Side-chain replacements in a minibinder against a Parcubacteria protein

The target is a phosphoribosyltransferase domain-containing protein from the Parcubacteria group.

Target sequence: MYTFKKIVTYILDILFPYECAGCRAHGVLFCNRCLESCPRATSTKHSFIYAVFDYQNPIIKRSLWRFKYENVRAFAEIFARPLYEKILDELCDDIDTHQQEKYLLIPIPLHSSRRRERGYNQSEHLAQGVMSHDNSSIFEFAPEVLIRIRKTKPQARAEKRTSRITNLHEAFTCPDPTRIRGRTIILIDDVTTTGATLLSAKHTLSSAHPRKILACTVAH

Starting binder sequence: MNFEELRDETLRNLRREIRELEEAGAEDEDEALALDQLREYLQLSIWIAEAYASVKARAGGSPAGQARRAQLKGLLEIIYDAVMEYIEAKNQ

Structure prediction before any mutation:
């Protein structure tokens, strides 16, 4: 019996050959011309969340699926530049000329079962790719600041009951809130649909009193 | 089962199992993982069906078109079997 990852990788390799997702040029996964021409995301319903590309574009959707399962370093490199540029654009409107502290770049943690299954976290690879473009050293990579809470079935059911009363979901924890206090936070994820995951992460971090929280994804 | 029957049964099984997990609140790690995996199988099944329809329309009578359609059916059978294993394991 095959593992889930092996099945998905096998199917993706047969469905999507090794050629540009846009123009089908041989020997590349996604050429710069095709990536640059992909439709940009519309506004999300959460003002702190910014996305580069429209997830409904089939080329972007398929490429992000392949990023999850294959050619992880290549796809992280492909998406890191547009993500870095998007982050800078949004920071330009919030530049504090007297700020000395770096912006914290925090990848959204993957569930431990998904990380074990895949062997890596896509958001972590994206954030590392963004760091590789940070020639001015304005970012600090801080993947340890936000941790995903692991729950058993009884614990999840008990929390669901409480969250209906409070309208709050706790998927994350911040073990050292002093890392957050007064800092500007940039959350990184590959895709958002409703924004629920990013909103949960923002809620967790807000109790530590950051200066500001932004989130950037490759697609929405 | 021909491709269309396999497609319809696979999509029906996937949509039913996803709906059941969504309604029950798949909040522990195992249920959340199963829901994510079933959703991913659903998307793959849709892509396989789209590829099959495209080959049938473009090259349906050619030996290469028939070989490609057989290959795509085999992919969908893998998903069908994986979903049936999930259903069987769940019911024990």
């Amino acid at each position: 019996m095959y593992t889930f990852k092996k099945i998905v990788t096998y199917i993706l390799d047969i469905l999507f050959p090794y050629e540009c997702a846009g123009c089908r040029a041989h020997g590349v996964l996604f050429c710069n011309r095709c990536l640059e021409s992909c439709p940009r995301a519309t506004s999300t319903k959460h003002s702190f969340i910014y996305a580069v590309f429209d997830y409904q574009n089939p080329i972007i959707k398929r490429s992000l699926w392949r990023f999850k399962y294959e050619n992880v370093r290549a796809f992280a490199e492909i998406f890191a530049r547009p993500l870095y540029e998007k982050i800078l654009d949004e920071l330009c409107d919030d530049i504090d000329t007297h700020q000395q502290e770096k912006y914290l770049l925090i990848p959204i943690p993957l569930h431990s079962s998904r990380r074990r299954e895949r062997g890596y976290n896509q958001s972590e690879h994206l954030a590392q790719g963004v760091m590789s473009h940070d020639n001015s050293s304005i970012f600090e990579f801080a993947p340890e600041v936000l941790i995903r809470i692991r729950k058993t079935k009884p614990q999840a059911r008990a929390e669901k009951r409480t969250s209906r009363i409070t309208n709050l979901h706790e998927a994350f924890t911040c073990p050292d809130p002093t890392r957050i206090r007064g800092r500007t936070i940039i959350l990184i994820d590959d895709v958002t649909t409703t924004g629920a995951t990013l909103l949960s992460a923002k809620h967790t971090l807000s109790s530590a009193h950051p200066r500001k929280i932004l989130a950037c994804t490759v697609a929405h | 089962m021909n491709f269309e029957e396999l497609r319809d049964e696979t999509l029906r099984n996937l949509r039913r199992e996803i709906r059941e997990l969504e309604e029950a609140g798949a909040e522990d790690e195992d249920e959340a993982l199963a829901l994510d995996q079933l959703r991913e199988y659903l998307q793959l099944s849709i892509w396989i069906a789209e590829a099959y329809a495209s080959v049938k329309a473009r090259a349906g009578g050619s030996p290469a078109g028939q070989a490609r359609r057989a290959q795509l059916k085999g992919l969908l059978e893998i998903i069908y079997d994986a979903v049936m294993e999930y259903i069987e394991a769940k019911n024990q």

Every complex described here is a computed model, and every binding outcome is a prediction drawn from those models rather than a measurement.

Step 1 applies E27->H/E31->N/L44->A to the starting binder, the first template. Loop residue E27 grazes target A156, R157 and K160. On helix 2, E31 forms a salt bridge with target K153, and L44 nestles against target V8, I11, L12 and W65. Predicted affinity is compromised, so the template stays. H27 and N31 find no lasting partner, and A44 reaches only target W65. Both the lost charge pair and the reduced hydrophobic contact could contribute.

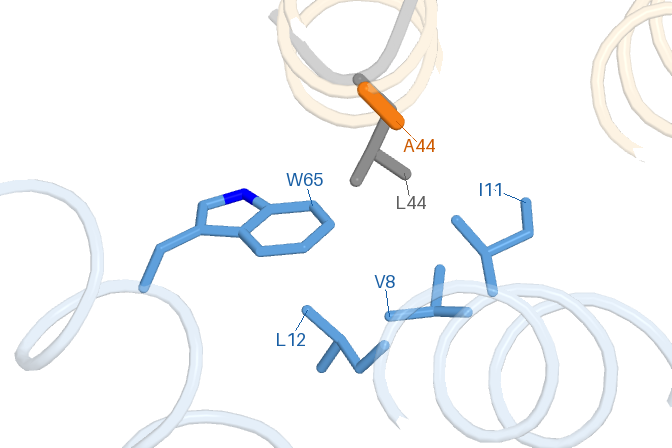
L44->A, with the old side chain in gray, the new one in orange, and target V8, I11, L12 and W65 in blue. Here and below, any dashes link polar atoms that lie close in one sampled model; the text goes by what most predictions agree on, which may be fewer bonds.

Step 2 tries D36->L/E40->I/E85->K. D36 brushes target R114, and E85 on helix 3 brushes target M1. E40 on helix 2 rests on the target's F4 and W65, hydrogen-bonds to its Y69, and pairs with its K68, R114 and R118. Modelled binding deteriorates, and the variant is dropped. I40 keeps the aromatic neighbors but forms no salt bridges, while binder D28 and E29 also lose contacts. Removing acids beside this basic patch probably costs more than these aliphatic side chains return.

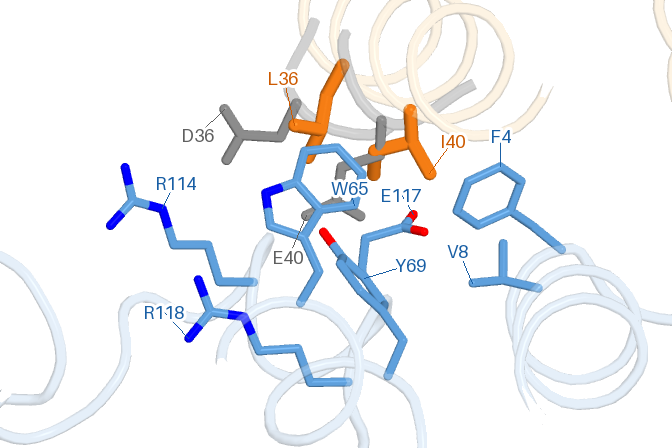
E40->I and D36->L among target F4, W65, Y69, R114, E117 and R118.

Step 3 tests E27->D/Q71->I/E85->D. Both glutamates touch the target only lightly, while Q71 on helix 3 lies against target I14. Under this variant, interaction is predicted to be strongly disfavored, and the template stands. No reliable bound arrangement emerges, so contacts cannot show which replacement is responsible.

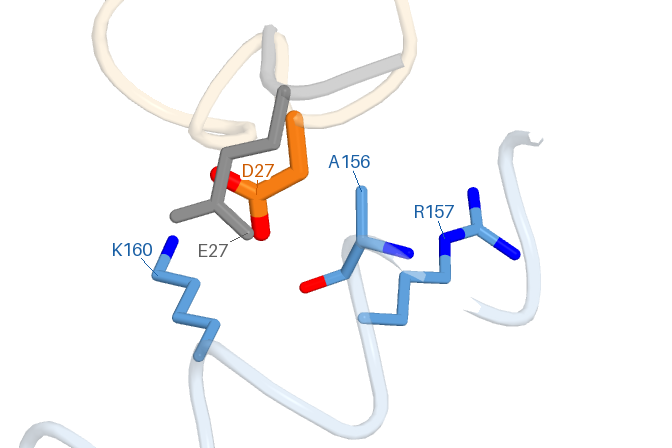
E27->D, laid onto the earlier design's pose, near target A156, R157 and K160.

Step 4 makes A24->S/E27->D/E40->D. A24 on helix 1 has no regular target partner, E27 skims the target around K160, and E40 spans the aromatic and basic patches. Following these replacements, the binder is expected to bind more tightly, and it becomes the template. S24 stays unengaged, but D27 forms a salt bridge with target K160. D40 keeps the target's F4, K68 and Y69 and adds a hydrogen bond to its W65 contact. It gives up target R114 and R118, while binder D36 now pairs with that R114. The shorter acids may distribute the charge pairs better, though neither is tested alone.

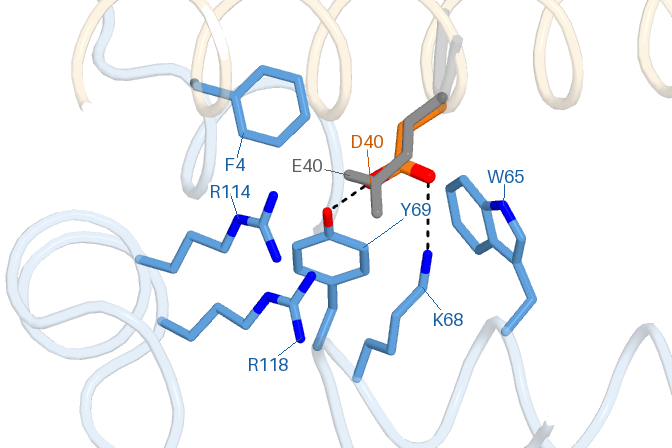
E40->D beside target F4, W65, K68, Y69, R114 and R118.

Step 5 introduces E29->S/L44->F. E29, early in helix 2, touches the target's H111 and S113, hydrogen-bonds to its S112 and pairs with its R150. L44 occupies the hydrophobic patch around target I11. The pair is a predicted loss for binding and is not kept. S29 retains only a hydrogen bond to target R150, and F44 loses target I11. Serine is probably too short to replace the acid's network, and a flat ring may fit less well than branched leucine.

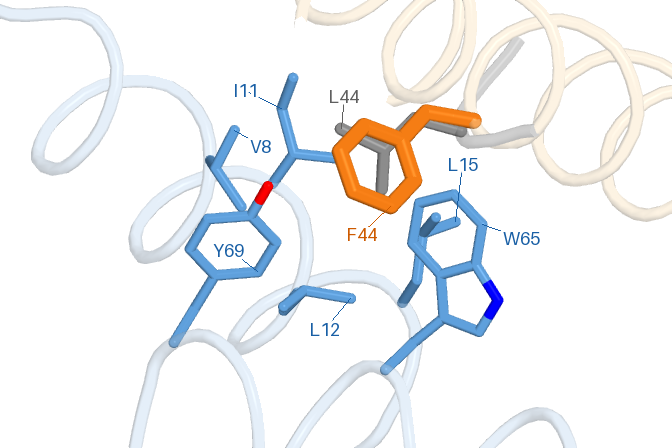
L44->F with target V8, I11, L12, L15, W65 and Y69.

Step 6 tries G25->Q/R68->M. The backbone of loop residue G25 hydrogen-bonds to target K160, and R68 on helix 3 hydrogen-bonds to the backbone of target I14. Put simply, the pair is predicted to make the binder stick far less tightly, so the template remains. The model settles on no dependable complex. Methionine cannot donate arginine's hydrogen bond, and the loop may need glycine's flexibility, but both explanations are conjecture.

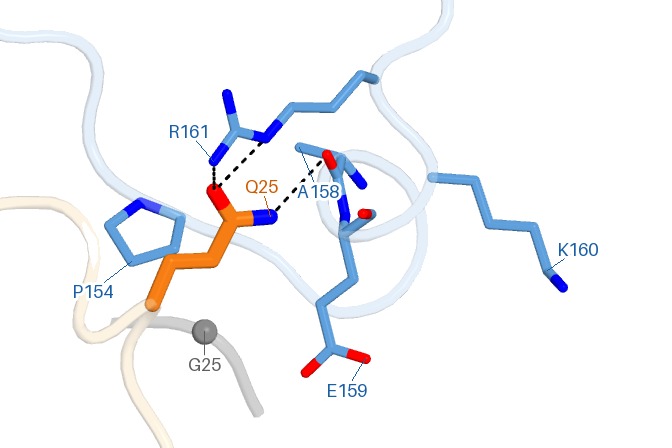
G25->Q near target P154, A158, E159, K160 and R161.

Step 7 applies D27->E/E29->K/I79->S. D27 pairs with target K160, E29 engages target R150 and H111 through S113, and I79 on helix 3 leans on target I11. Computed affinity is severely compromised, and nothing is carried forward. E27 only grazes target K151, K29 and S79 disengage, and binder I78 loses target I7, although binder W47 gains target L12 and K61. Likely causes are repulsion between the new lysine and target R150, and weaker hydrophobic packing along helix 3.

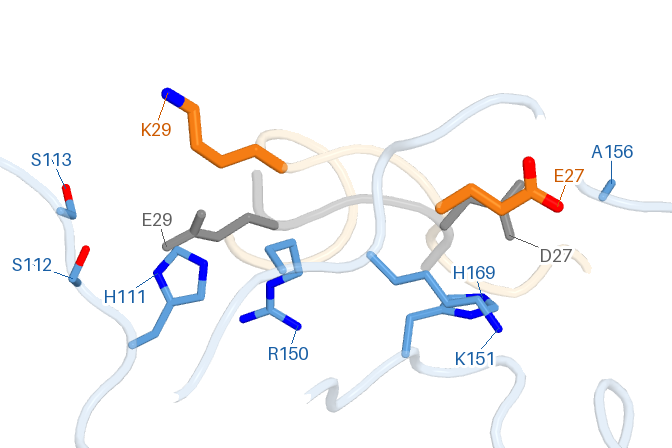
D27->E and E29->K with target H111, S112, S113, R150 and K151.

Step 8 tests D27->E/A51->E/M84->E. D27 has its salt bridge to target K160, A51 on helix 2 just reaches target L15, and M84 on helix 3 makes no consistent target contact. Predicted binding remains comparable, and the template is unchanged. E27 pairs with target R157 instead, E51 lies against target L15, and binder W47 picks up target K61. Trading one basic partner for another may be an even exchange, which suggests that the other replacements caused the loss in step 7.

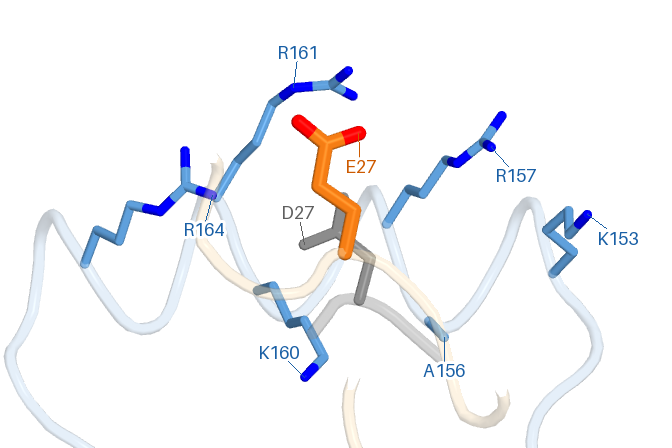
D27->E among target K153, A156, R157, K160, R161 and R164.

Step 9 makes D36->N/L44->N on helix 2. D36 pairs with target R114, and L44 contacts target V8, I11, L12 and W65. Under this variant, modelled interaction is heavily disfavored, and both replacements are discarded. There is no trustworthy pose to inspect. Plausibly, a polar amide is costly to bury at position 44, and neutralizing position 36 adds to the cost.

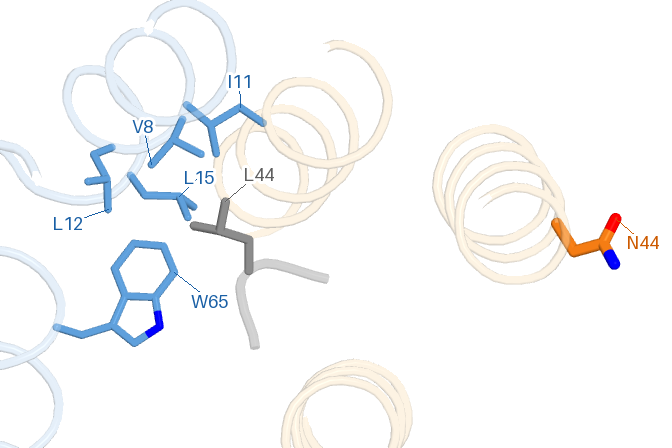
L44->N, laid onto the earlier design's pose, with target V8, I11, L12, L15 and W65.

Step 10 introduces Q37->R/A51->D, also on helix 2. Q37 rests on target F4, and A51 brushes target L15. Following these replacements, the binder is predicted to hold the target more tightly, and both enter the template. R37 keeps target F4 and adds a salt bridge to target E117. D51 still only skims target L15, which binder L75 no longer contacts. The new charge pair is the likeliest explanation, though arginine's effect is not isolated.

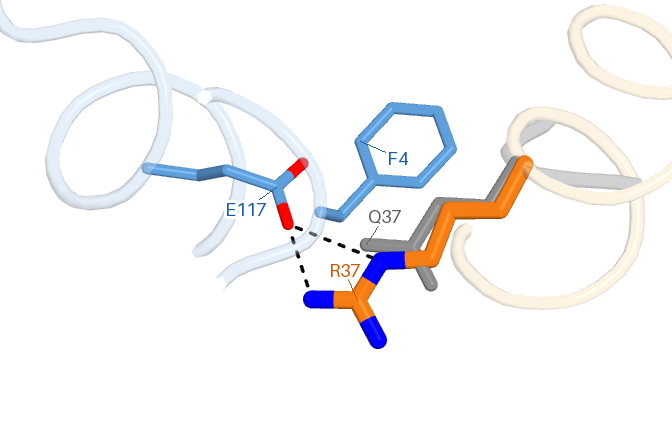
Q37->R with target F4 and E117.

Step 11 tries S24->W/W47->Q. S24 has no stable target contact, whereas W47 on helix 2 lies against target F16, R62 and W65. The pair is a large predicted loss for binding, and the template stays. W24 reaches target K153, but Q47 keeps only target F16. Binder E29 loses its hydrogen bonds to target S113, and binder L44 slips off target I11. The broad indole at position 47 may help seat the whole helix.

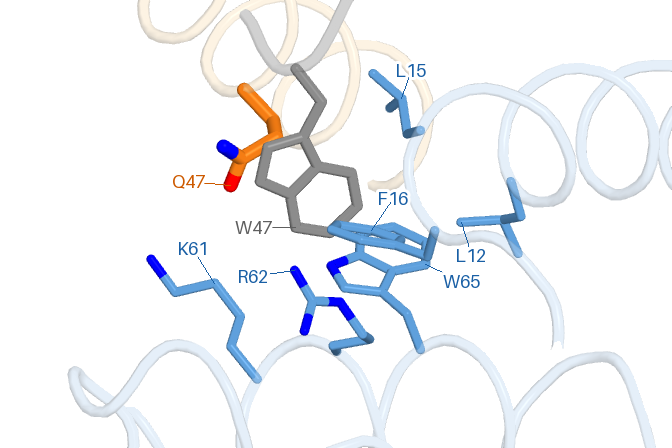
W47->Q among target L12, L15, F16, K61, R62 and W65.

Step 12 tests S24->M/W47->Q, again changing the unengaged serine and the tryptophan that meets target F16, R62 and W65. In short, this binder is expected to stick much less tightly, and it is set aside. No convincing bound structure is found. W47->Q is common to this loss and the previous one, making it the main suspect, although position 24 changes both times.

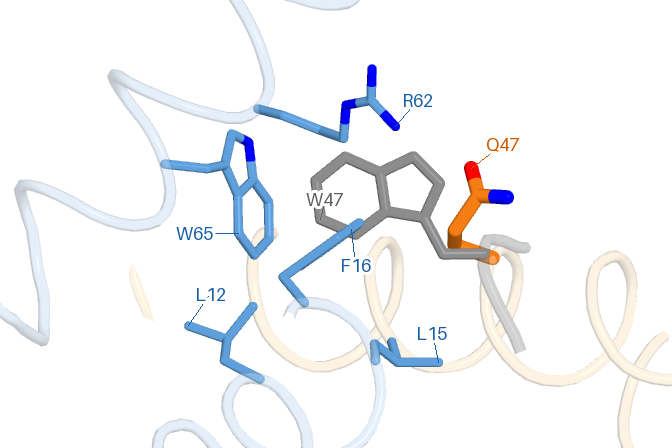
W47->Q, laid onto the earlier design's pose, with target L12, L15, F16, R62 and W65.

Step 13 applies D40->W/P63->A. D40 touches target F4, W65 and Y69, hydrogen-bonds to that tyrosine and pairs with target K68. P63 on helix 3 has no persistent target contact. Predicted affinity is improved, and this variant becomes the template. W40 gives up the polar bonds but spreads across target F4, V8, L12, W65, K68 and Y69, while A63 stays unengaged. Binder D36 gains a salt bridge to target R118, binder Q43 a hydrogen bond to target K61, and binder W47 contact with target L15. Tryptophan probably buries enough surface to repay the lost charge, as the smaller isoleucine of step 2 may not. Removing proline could also steady helix 3.

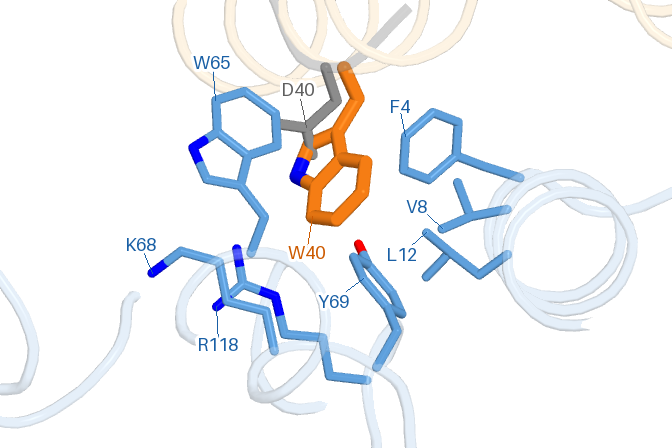
D40->W with target F4, V8, L12, W65, K68, Y69 and R118.

Step 14 makes E31->D/R37->L. E31 lies along target K153 in a salt bridge, and R37 touches target F4 while pairing with target E117. Computed binding deteriorates sharply, so neither replacement is kept. D31 loses its partner, L37 retains only target F4, and binder E29 loses contacts with target S112 and S113. Aspartate seems too short here, and leucine preserves packing without supplying the charge.

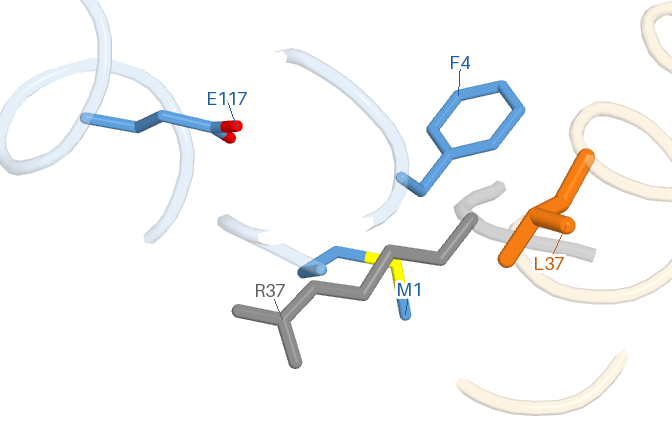
R37->L near target M1, F4 and E117.

Step 15 introduces W40->L/L44->K/I48->L along helix 2. W40 covers the target's aromatic patch, L44 meets target V8, I11 and L12, and I48 touches target L15. Under this variant, interaction is expected to be greatly disfavored, and the template holds. With no credible pose, the cause is uncertain, but placing a charge among hydrophobic residues and shrinking position 40 are both plausible penalties.

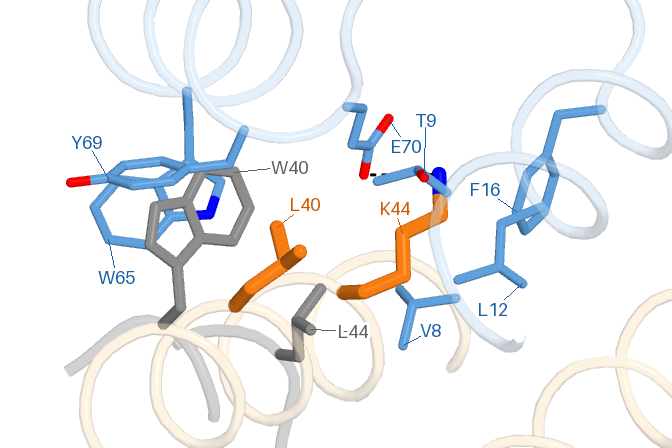
W40->L and L44->K with target V8, L12, F16, W65 and Y69.

Step 16 tries R37->K/R68->H. R37 engages target F4 and E117, and R68 hydrogen-bonds to the backbone of target I14. Following these replacements, the binder is predicted to bind far less tightly, and the template is retained. K37 preserves both partners, but H68 loses its hold on the target, and binder W47 loses target L15. This points to position 68, where histidine is probably too short to reach the backbone, and agrees with step 6.

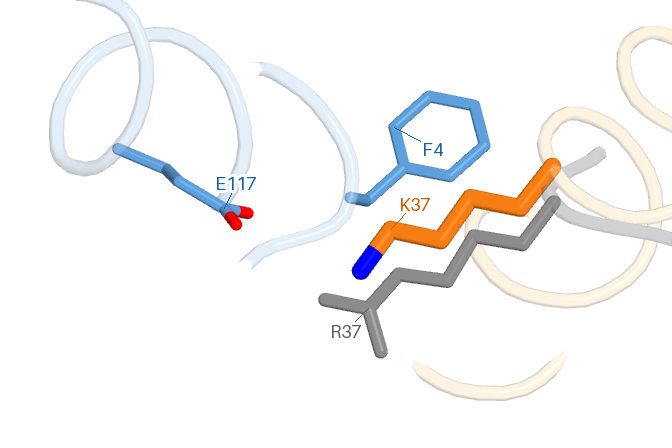
R37->K beside target F4 and E117.

The best design overall is the template from step 13, which is predicted to bind far better than the starting binder. Relative to the start, it carries A24->S/E27->D/Q37->R/E40->W/A51->D/P63->A.

Final binder sequence: MNFEELRDETLRNLRREIRELEESGADDEDEALALDRLRWYLQLSIWIAEDYASVKARAGGSAAGQARRAQLKGLLEIIYDAVMEYIEAKNQ

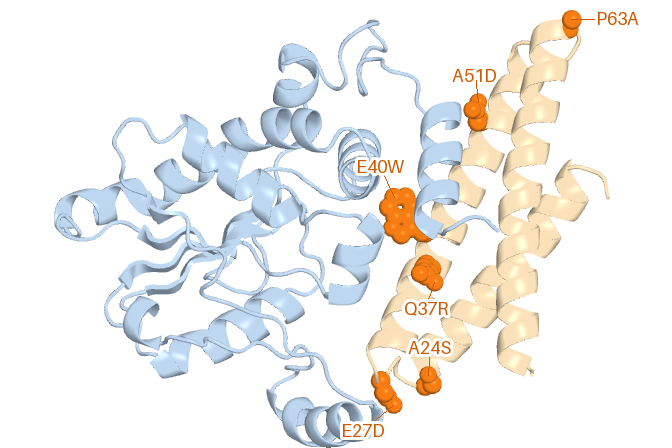
The whole final complex, with the target in pale blue, the binder in pale orange, and side chains that differ from the start as orange spheres.

The predictions favor a hydrophobic face on binder helix 2, set against the target's N-terminal helix and its W65 and Y69. That face does best with tryptophan at 40 and 47 and leucine at 44, accompanied by Y41 and I48. Helix 3 extends it with the aliphatic L75, I78 and I79, while the long R68 donates a hydrogen bond to the backbone of target I14.

Around this core, the predictions favor complementary charges: binder D27 for target K160, E29 for target R150, E31 for target K153, D36 for target R114 and R118, and R37 for target E117. They argue against small, polar or aromatic residues at binder position 44, medium aliphatic ones at 40, glutamine at 47, and replacing R68. Removing the charges at 29, 31, 36 or 37, or shortening E31, also looks unfavorable. Because every step combines replacements, each of these single-position preferences remains an inference.